The target is the ricin B-type lectin domain of SNAI, a ribosome-inactivating protein from Sambucus nigra.

Target sequence: VEPLVTFIVGYKQMCLRENGENNFVWLEDCVLNRVQQEWALYGDGTIRVNSNRSLCVTSEDHEPSDLIVILKCEGSGNQRWVFNTNGTISNPNAKLLMDVAQRDVSLRKIILYRPTGNPNQQWITT

Starting minibinder: SRSEPESELAALIRRAARSVRGGPLKRGRLAAIYFWAAQAGISDEELRRRAVENGVVSEEDWPKFKERLEAAQRSFERPPQ

Here is the predicted structure of the unmutated complex.
Amino acid sequence: VEPLVTFIVGYKQMCLRENGENNFVWLEDCVLNRVQQEWALYGDGTIRVNSNRSLCVTSEDHEPSDLIVILKCEGSGNQRWVFNTNGTISNPNAKLLMDVAQRDVSLRKIILYRPTGNPNQQWITT
Amino acid sequence: SRSEPESELAALIRRAARSVRGGPLKRGRLAAIYFWAAQAGISDEELRRRAVENGVVSEEDWPKFKERLEAAQRSFERPPQ
């Protein structure tokens, strides 16, 4: 079964971008056809770099304020994500949400944070 | 509402002090510490003091720990192109 290939658009209409293995996920302006902004959403709950599907969006420690990174897929709860109908992206193991840090897109940082109900925790696939 | 950087850093340091008992802190935690210290306006010297006082790292090991903090930050920064 083919994964869903998508952009992940969030706060202030900006897109998640990968920077390679062992690097952080950024938030940046959406750019049509930018391969670093393309994600493959797998049925196992992983969000993978579309250009290298052995790499997964990862929360290394399931703690608030930890930054989100790209690591090799290992099948752990560190790499399981749920796109919720309320627009949030959660890591169920941590019970935390993807969050644009400080609601400040200039920092480009994506963290795990407690649910706040704020717009910096809202995401759309396209 | 926005997070309070001092509170986030303090909580992160307390968690790091517990985590370090099980081995070296992971890159994500290191980067988070440095990020929140910057948001709180904390100098490297003040961060050292807090990390040592809270048992995250010894005074003797601080230079190596600081290298790890900087390395985690550098992996996030890229030259403008």

All structures and binding changes described here were predicted by computer, and none was measured in an experiment.

The first variant changed the binder's glutamine 39 to tyrosine, and computed binding stayed about level. This substitution put an aromatic ring in place of a flexible amide in the second helix. Neither the variant nor the starting design could be placed on the target with confidence, so there were no reliable contacts to compare. The starting design remained the template, the best design so far and the one on which the next variant was built.

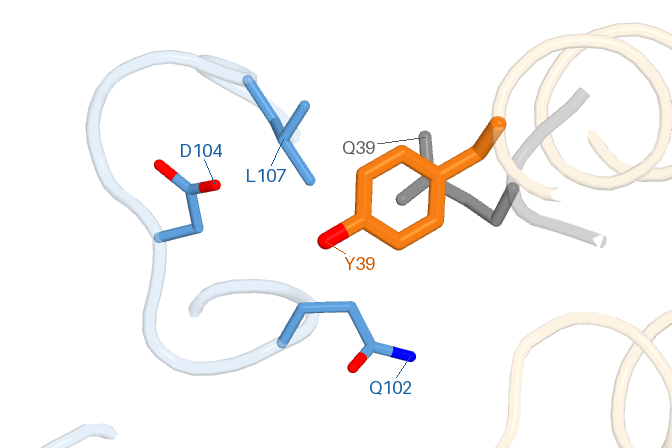
Glutamine 39 to tyrosine near the target's Gln102, Asp104 and Leu107, with the old side chain in gray, the new one in orange and target residues in blue. These views use one predicted model apiece and draw its polar contacts as dashes; some don't hold up in repeat predictions, and the text doesn't count them.

Changing lysine 26 to asparagine was predicted to be damaging. It shortened a loop side chain just ahead of the second helix and removed a positive charge. That charge may have been useful against the target's acidic residues, but with the binder's position uncertain in both designs, this was only a guess.

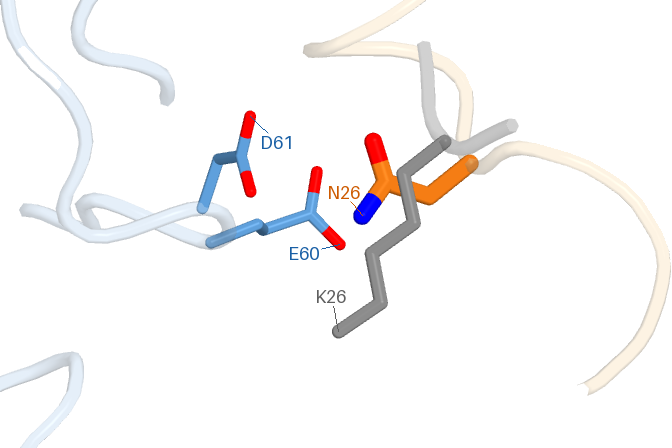
Lysine 26 to asparagine, shown with the target's Glu60 and Asp61.

Arginine 78 to isoleucine, in the loop at the binder's tail, was predicted to be tolerated. Trading a long, charged side chain for a branched hydrocarbon left the binding mode as uncertain as before, and the substitution was not kept.

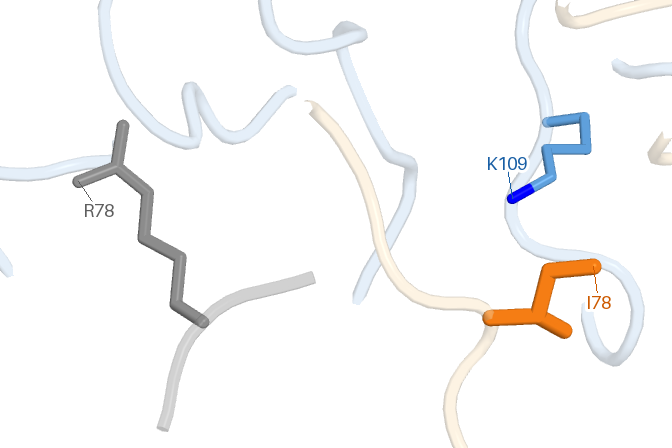
Arginine 78 to isoleucine beside the target's Lys109, with the old binder laid onto the new pose.

With alanine 32 changed to isoleucine, computed binding went down. Isoleucine needs much more room than alanine and branches close to the backbone, which may have been awkward at this point in the second helix. No dependable model of the complex was available to check that idea.

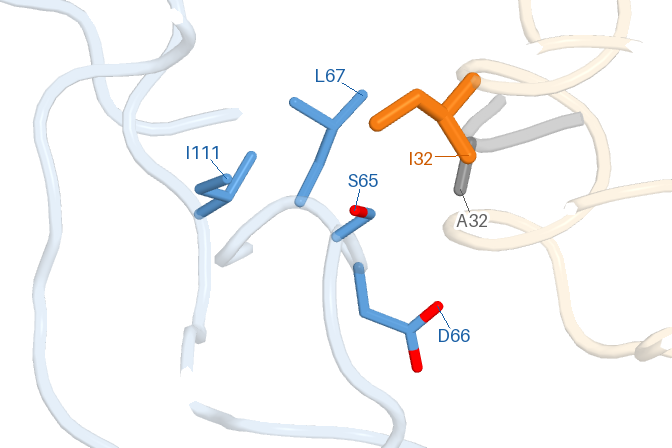
Alanine 32 to isoleucine, with the target's Ser65, Asp66, Leu67 and Ile111.

In the first helix, glutamate 8 to methionine lowered computed binding. Methionine has a similar reach but lacks the negative charge and is a poor hydrogen-bond partner. The binder again had no settled position, so the loss could not be traced to a contact.

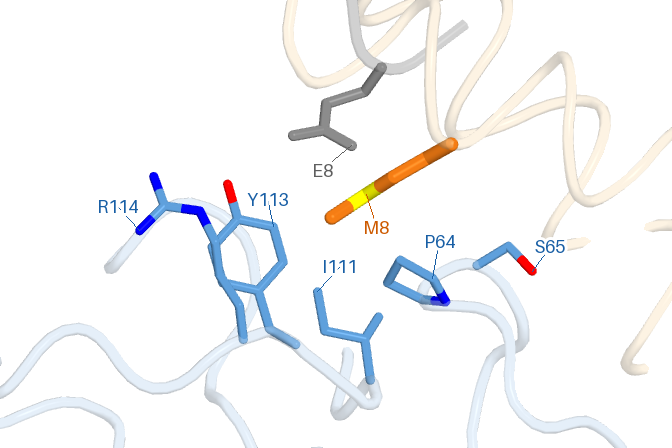
Glutamate 8 to methionine among the target's Pro64, Ser65, Ile111, Tyr113 and Arg114.

Phenylalanine 76 to tyrosine left computed binding essentially unchanged. The substitution added a hydroxyl to an aromatic ring in the fourth helix. Since neither design docked convincingly, the result said little about whether a formed interface would have room for it.

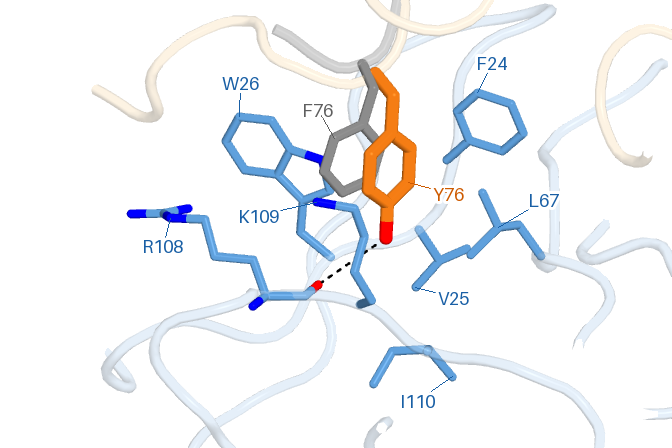
Phenylalanine 76 to tyrosine, with target residues including Phe24, Trp26, Leu67 and Lys109.

Replacing alanine 31 with phenylalanine was predicted to be damaging. A large ring on the second helix offered more nonpolar surface, but it may also have crowded its surroundings. The modelled complex was too uncertain to show the cause, and the template stayed as it was.

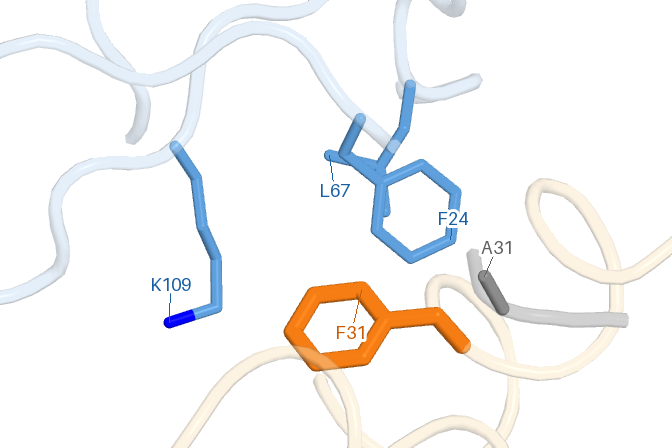
Alanine 31 to phenylalanine near the target's Phe24, Leu67 and Lys109.

Arginine 27 to leucine was predicted to be advantageous. The binder now took up a well-defined position, with Leu27, at the start of the second helix, resting against the target's Asn22 and Phe24. A compact hydrophobic side chain plausibly suited the exposed ring of Phe24 better than arginine, whose charge is costly to remove from water. This variant became the template.

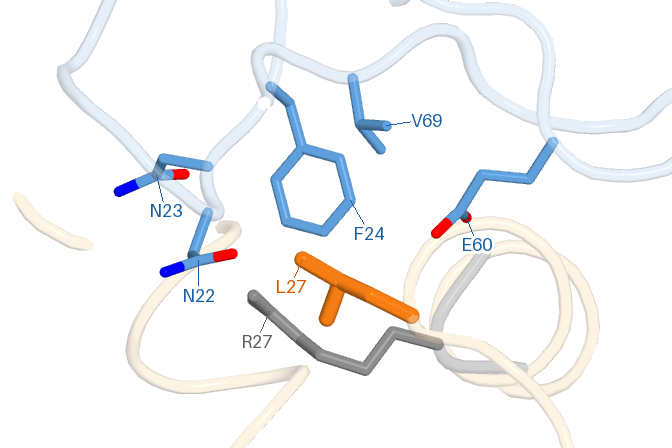
Arginine 27 to leucine, with the target's Asn22, Asn23, Phe24, Glu60 and Val69.

Glutamate 8 to methionine was then made on the new template, and computed binding went down. This time there were contacts to read. Glu8 had hydrogen-bonded to the target's Ser65 and Tyr113 while lying against the tyrosine. Methionine touched both, along with the target's Pro64, but made neither bond.

Other parts of the binder adjusted. Its Arg2 and Ser3 lost contacts with the target's Gln102, its Glu4 replaced Ser3 in bonding to Tyr113, and its Arg15 gained a salt bridge to the target's Asp61. These gains did not make up the difference, suggesting that the target's hydroxyl groups were better served by a hydrogen-bond acceptor at position 8.

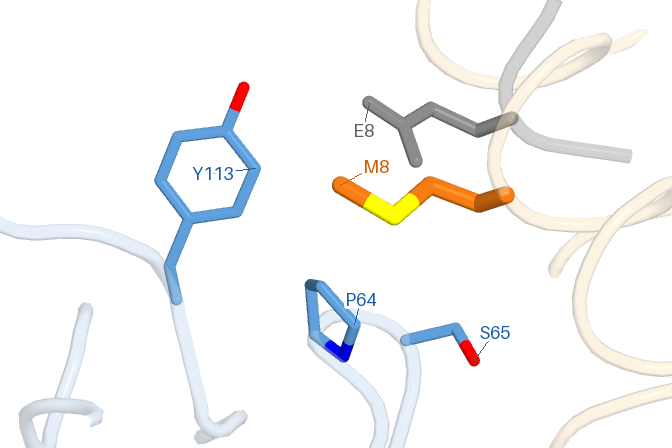
Glutamate 8 to methionine, with the target's Pro64, Ser65 and Tyr113.

The next variant combined glutamate 8 to phenylalanine with phenylalanine 76 to tyrosine. Computed binding fell steeply, and the binder no longer held a reliable position. Phenylalanine could not supply the hydrogen bonds of Glu8, while tyrosine added a polar group to a ring that had nestled against the target's Phe24, Leu67 and Lys109. The earlier methionine results made position 8 a reasonable suspect, but the two effects were not separated on this template.

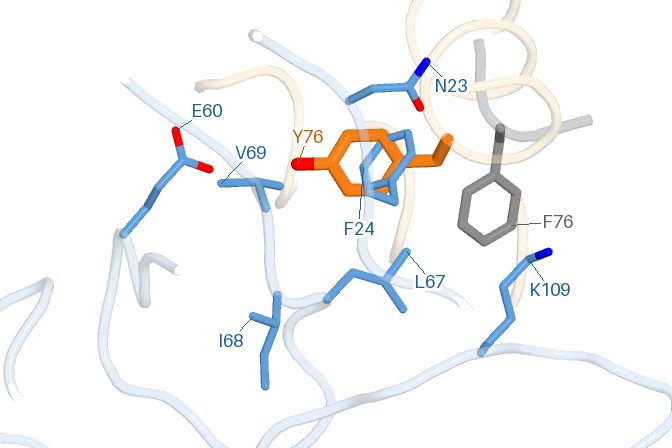
Phenylalanine 76 to tyrosine, with the variant laid onto the earlier design's pose and target residues including Phe24, Leu67, Val69 and Lys109.

Alanine 32 to phenylalanine was predicted to be severely damaging. In the template, the small alanine only grazed the target's loop at Ser65, Asp66 and Leu67. Such light contact can look like a gap waiting to be filled, yet the ring left the complex without a defined arrangement. Taken with the isoleucine result, this suggested that the helix lay too close to the loop to accept much bulk.

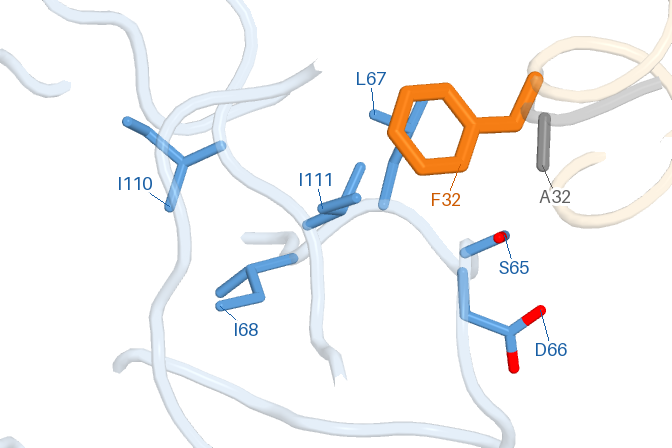
Alanine 32 to phenylalanine, with the variant laid onto the earlier design's pose and target residues including Ser65, Asp66 and Leu67.

When phenylalanine 35 to tyrosine was paired with phenylalanine 76 to leucine, computed binding went down. The binder's Phe35 had leaned on the target's Ala101, Leu107 and Lys109, and its Phe76 had met the same lysine along with Phe24 and Leu67. With both rings altered, the binder's placement became uncertain. A hydroxyl in the first largely nonpolar patch, a smaller side chain in the second, or both could have been responsible.

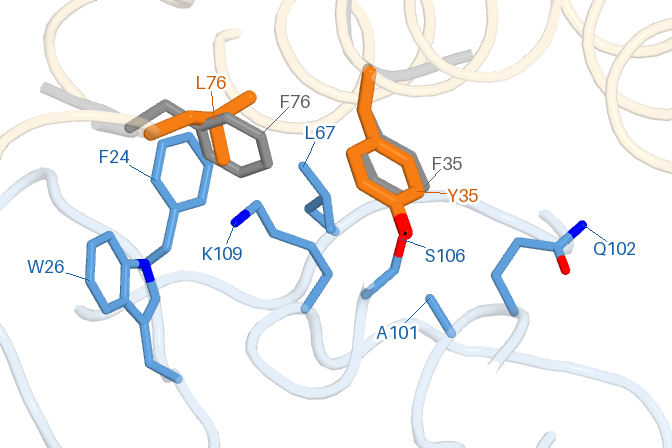
Phenylalanine 76 to leucine and phenylalanine 35 to tyrosine, with target residues including Phe24, Leu67, Ala101 and Lys109.

Arginine 29 to lysine, together with arginine 74 to alanine, sent computed binding up sharply. In the second helix, Arg29 had formed salt bridges with the target's Asp61 and Asp66. Lysine kept these, added one to Glu63 and packed against Asp66 as well as Asp61, so its compact charged tip appeared to fit well among the acidic side chains. Elsewhere, the backbone of the binder's Gly28 gained a hydrogen bond to the backbone of the target's Leu67, and that of its Phe76 gained one to the target's Lys109.

Position 74, in the fourth helix, made no lasting contact with the target as either residue. The contacts therefore pointed toward the lysine, but alanine could have helped indirectly, for instance by steadying its helix, and neither was tested alone. Both were carried forward in the new template.

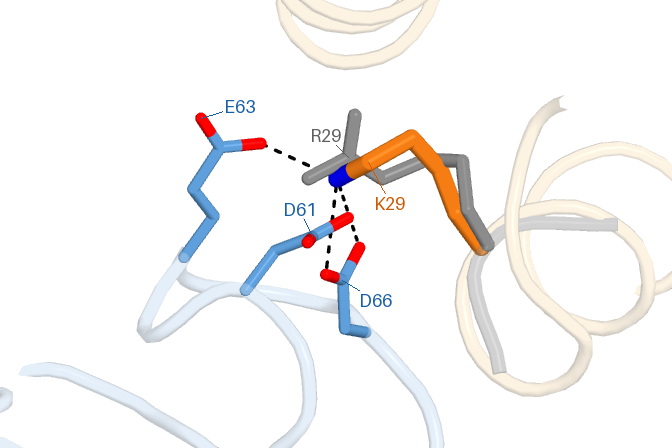
Arginine 29 to lysine, with the target's Asp61, Glu63 and Asp66.

Changing alanine 32 to threonine brought a large drop in computed binding. Locally it looked attractive, since threonine pressed against the target's Asp66 and hydrogen-bonded to the backbone of Leu67. The binder's Phe35 and Ser75 also picked up contacts. However, its Lys26 lost a salt bridge to the target's Asp61, its Leu27 came off the target's Phe24, and its Arg15 left the target's Pro64. As with the other enlargements at position 32, the likely problem was space: even a modest addition seemed to shift the binder off its other footholds.

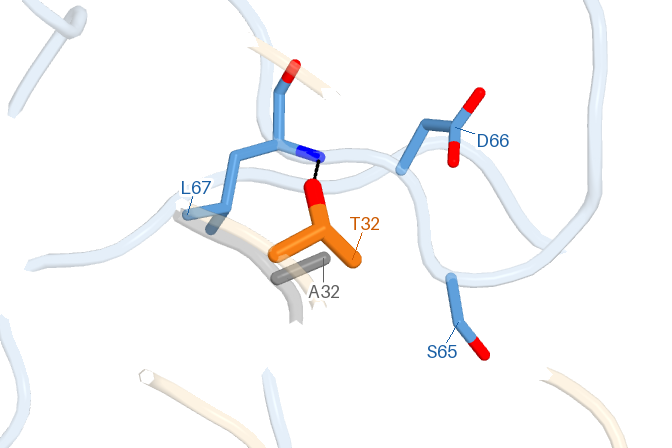
Alanine 32 to threonine, with the target's Ser65, Asp66 and Leu67.

Glycine 28 to proline was predicted to be highly damaging. Near the start of the second helix, the glycine's backbone had hydrogen-bonded to the target's Glu60 and to the backbone of Leu67. Proline touched the target's Val69 but made neither bond. It has no backbone amide hydrogen to donate, and its ring takes up space that glycine leaves free, which probably spoiled this close approach. The binder also lost the links from its Lys26, Leu27 and Arg15 to the target's Asp61, Asn22 and Pro64, respectively, and new packing elsewhere did not compensate.

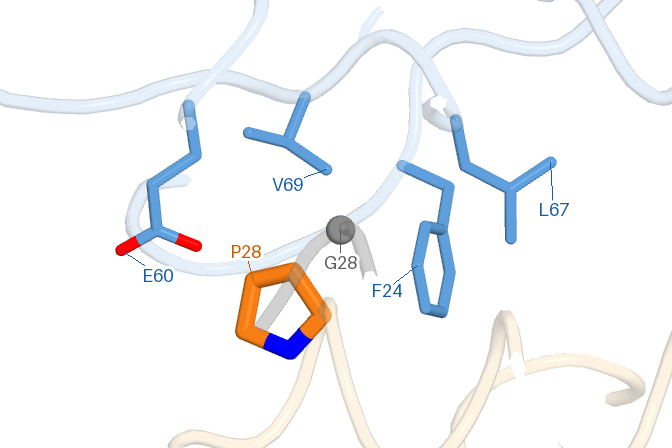
Glycine 28 to proline, with the target's Phe24, Glu60, Leu67 and Val69.

Computed binding went up with serine 75 to glutamine. From the fourth helix, serine had hardly reached the target's Asn23 and Phe24. The longer glutamine packed against both and hydrogen-bonded to Asn23 and the backbone of Asn22, so its amide seemed a good match for this polar patch. Next door, the binder's Phe76 gained packing with the target's Trp26 and Arg108, although it gave up its backbone bond to Lys109, and the binder's Leu27 lost touch with Asn22. Here, unlike at position 32, a light contact did leave room to grow. This variant became the template.

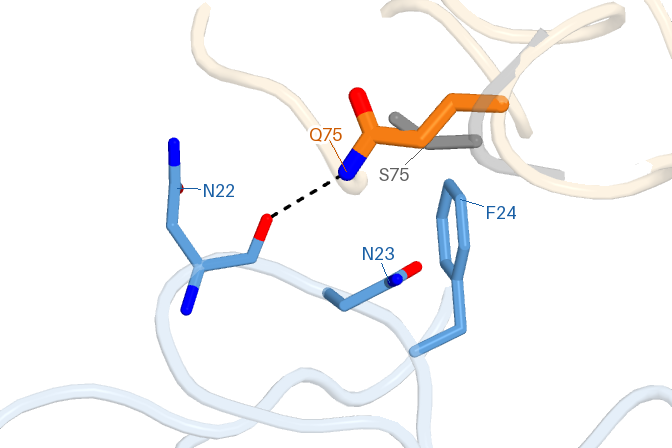
Serine 75 to glutamine, with the target's Asn22, Asn23 and Phe24.

Lysine 29 to arginine, combined with tryptophan 36 to tyrosine, made computed binding fall a long way. Arginine retained the salt bridge to the target's Asp66 but lost those to Asp61 and Glu63. Further along the second helix, tyrosine still lay against the target's Ser65 and Gln102, but lacked the hydrogen bond that tryptophan had made to the Ser65 backbone. The binder's Gln39 also lost its bond to Gln102, while its Ser1 and Ser3 found new contacts. The result was consistent with a preference for lysine at position 29, though either substitution could have caused the loss.

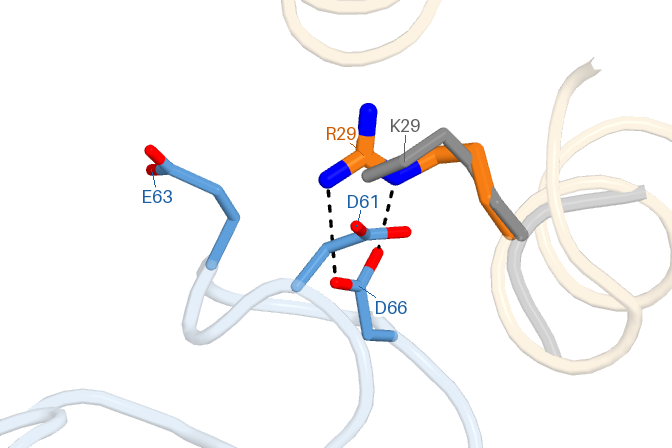
Lysine 29 to arginine, with the target's Asp61, Glu63 and Asp66.

The best design overall carried four substitutions: arginine 27 to leucine, arginine 29 to lysine, arginine 74 to alanine and serine 75 to glutamine. Its computed binding was far above that of the starting design, and its interface was predicted with confidence.

Final minibinder: SRSEPESELAALIRRAARSVRGGPLKLGKLAAIYFWAAQAGISDEELRRRAVENGVVSEEDWPKFKERLEAAQAQFERPPQ

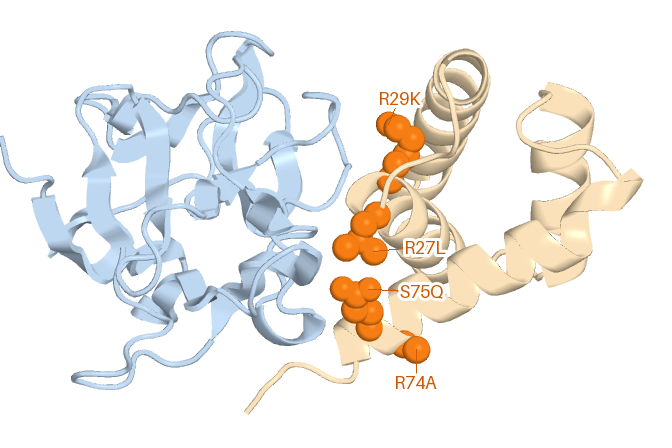
The final complex, with the target in pale blue, the binder in pale orange and the side chains that differ from the start as orange spheres.

For this target, the predictions favor a binder that covers the nonpolar patch around Phe24 while matching the charges of the loop from Glu60 to Leu67. On the nonpolar side, that means leucine at binder position 27 against the target's Phe24 and Val69, with glutamine at 75 reaching the adjoining Asn22 and Asn23. The best design also kept phenylalanines at 35 and 76, on either side of the target's Lys109, although the evidence for needing them came from paired substitutions.

Facing the acidic loop, the predictions favor positive charge, with the binder's Lys29 among the target's Asp61, Glu63 and Asp66, supported by its Lys26 and Arg15. They also favor keeping the binder's hydrogen-bonding side chains: Glu8 for the target's Ser65 and Tyr113 and, less certainly, Trp36 for the Ser65 backbone.

Where the second helix runs closest to the target, the predictions favor staying small, with glycine at 28 and alanine at 32, and probably at 31 too. They argue against proline at 28, a larger residue at 32 or a hydrophobic replacement at 8, each of which lowered computed binding even when it made new contacts.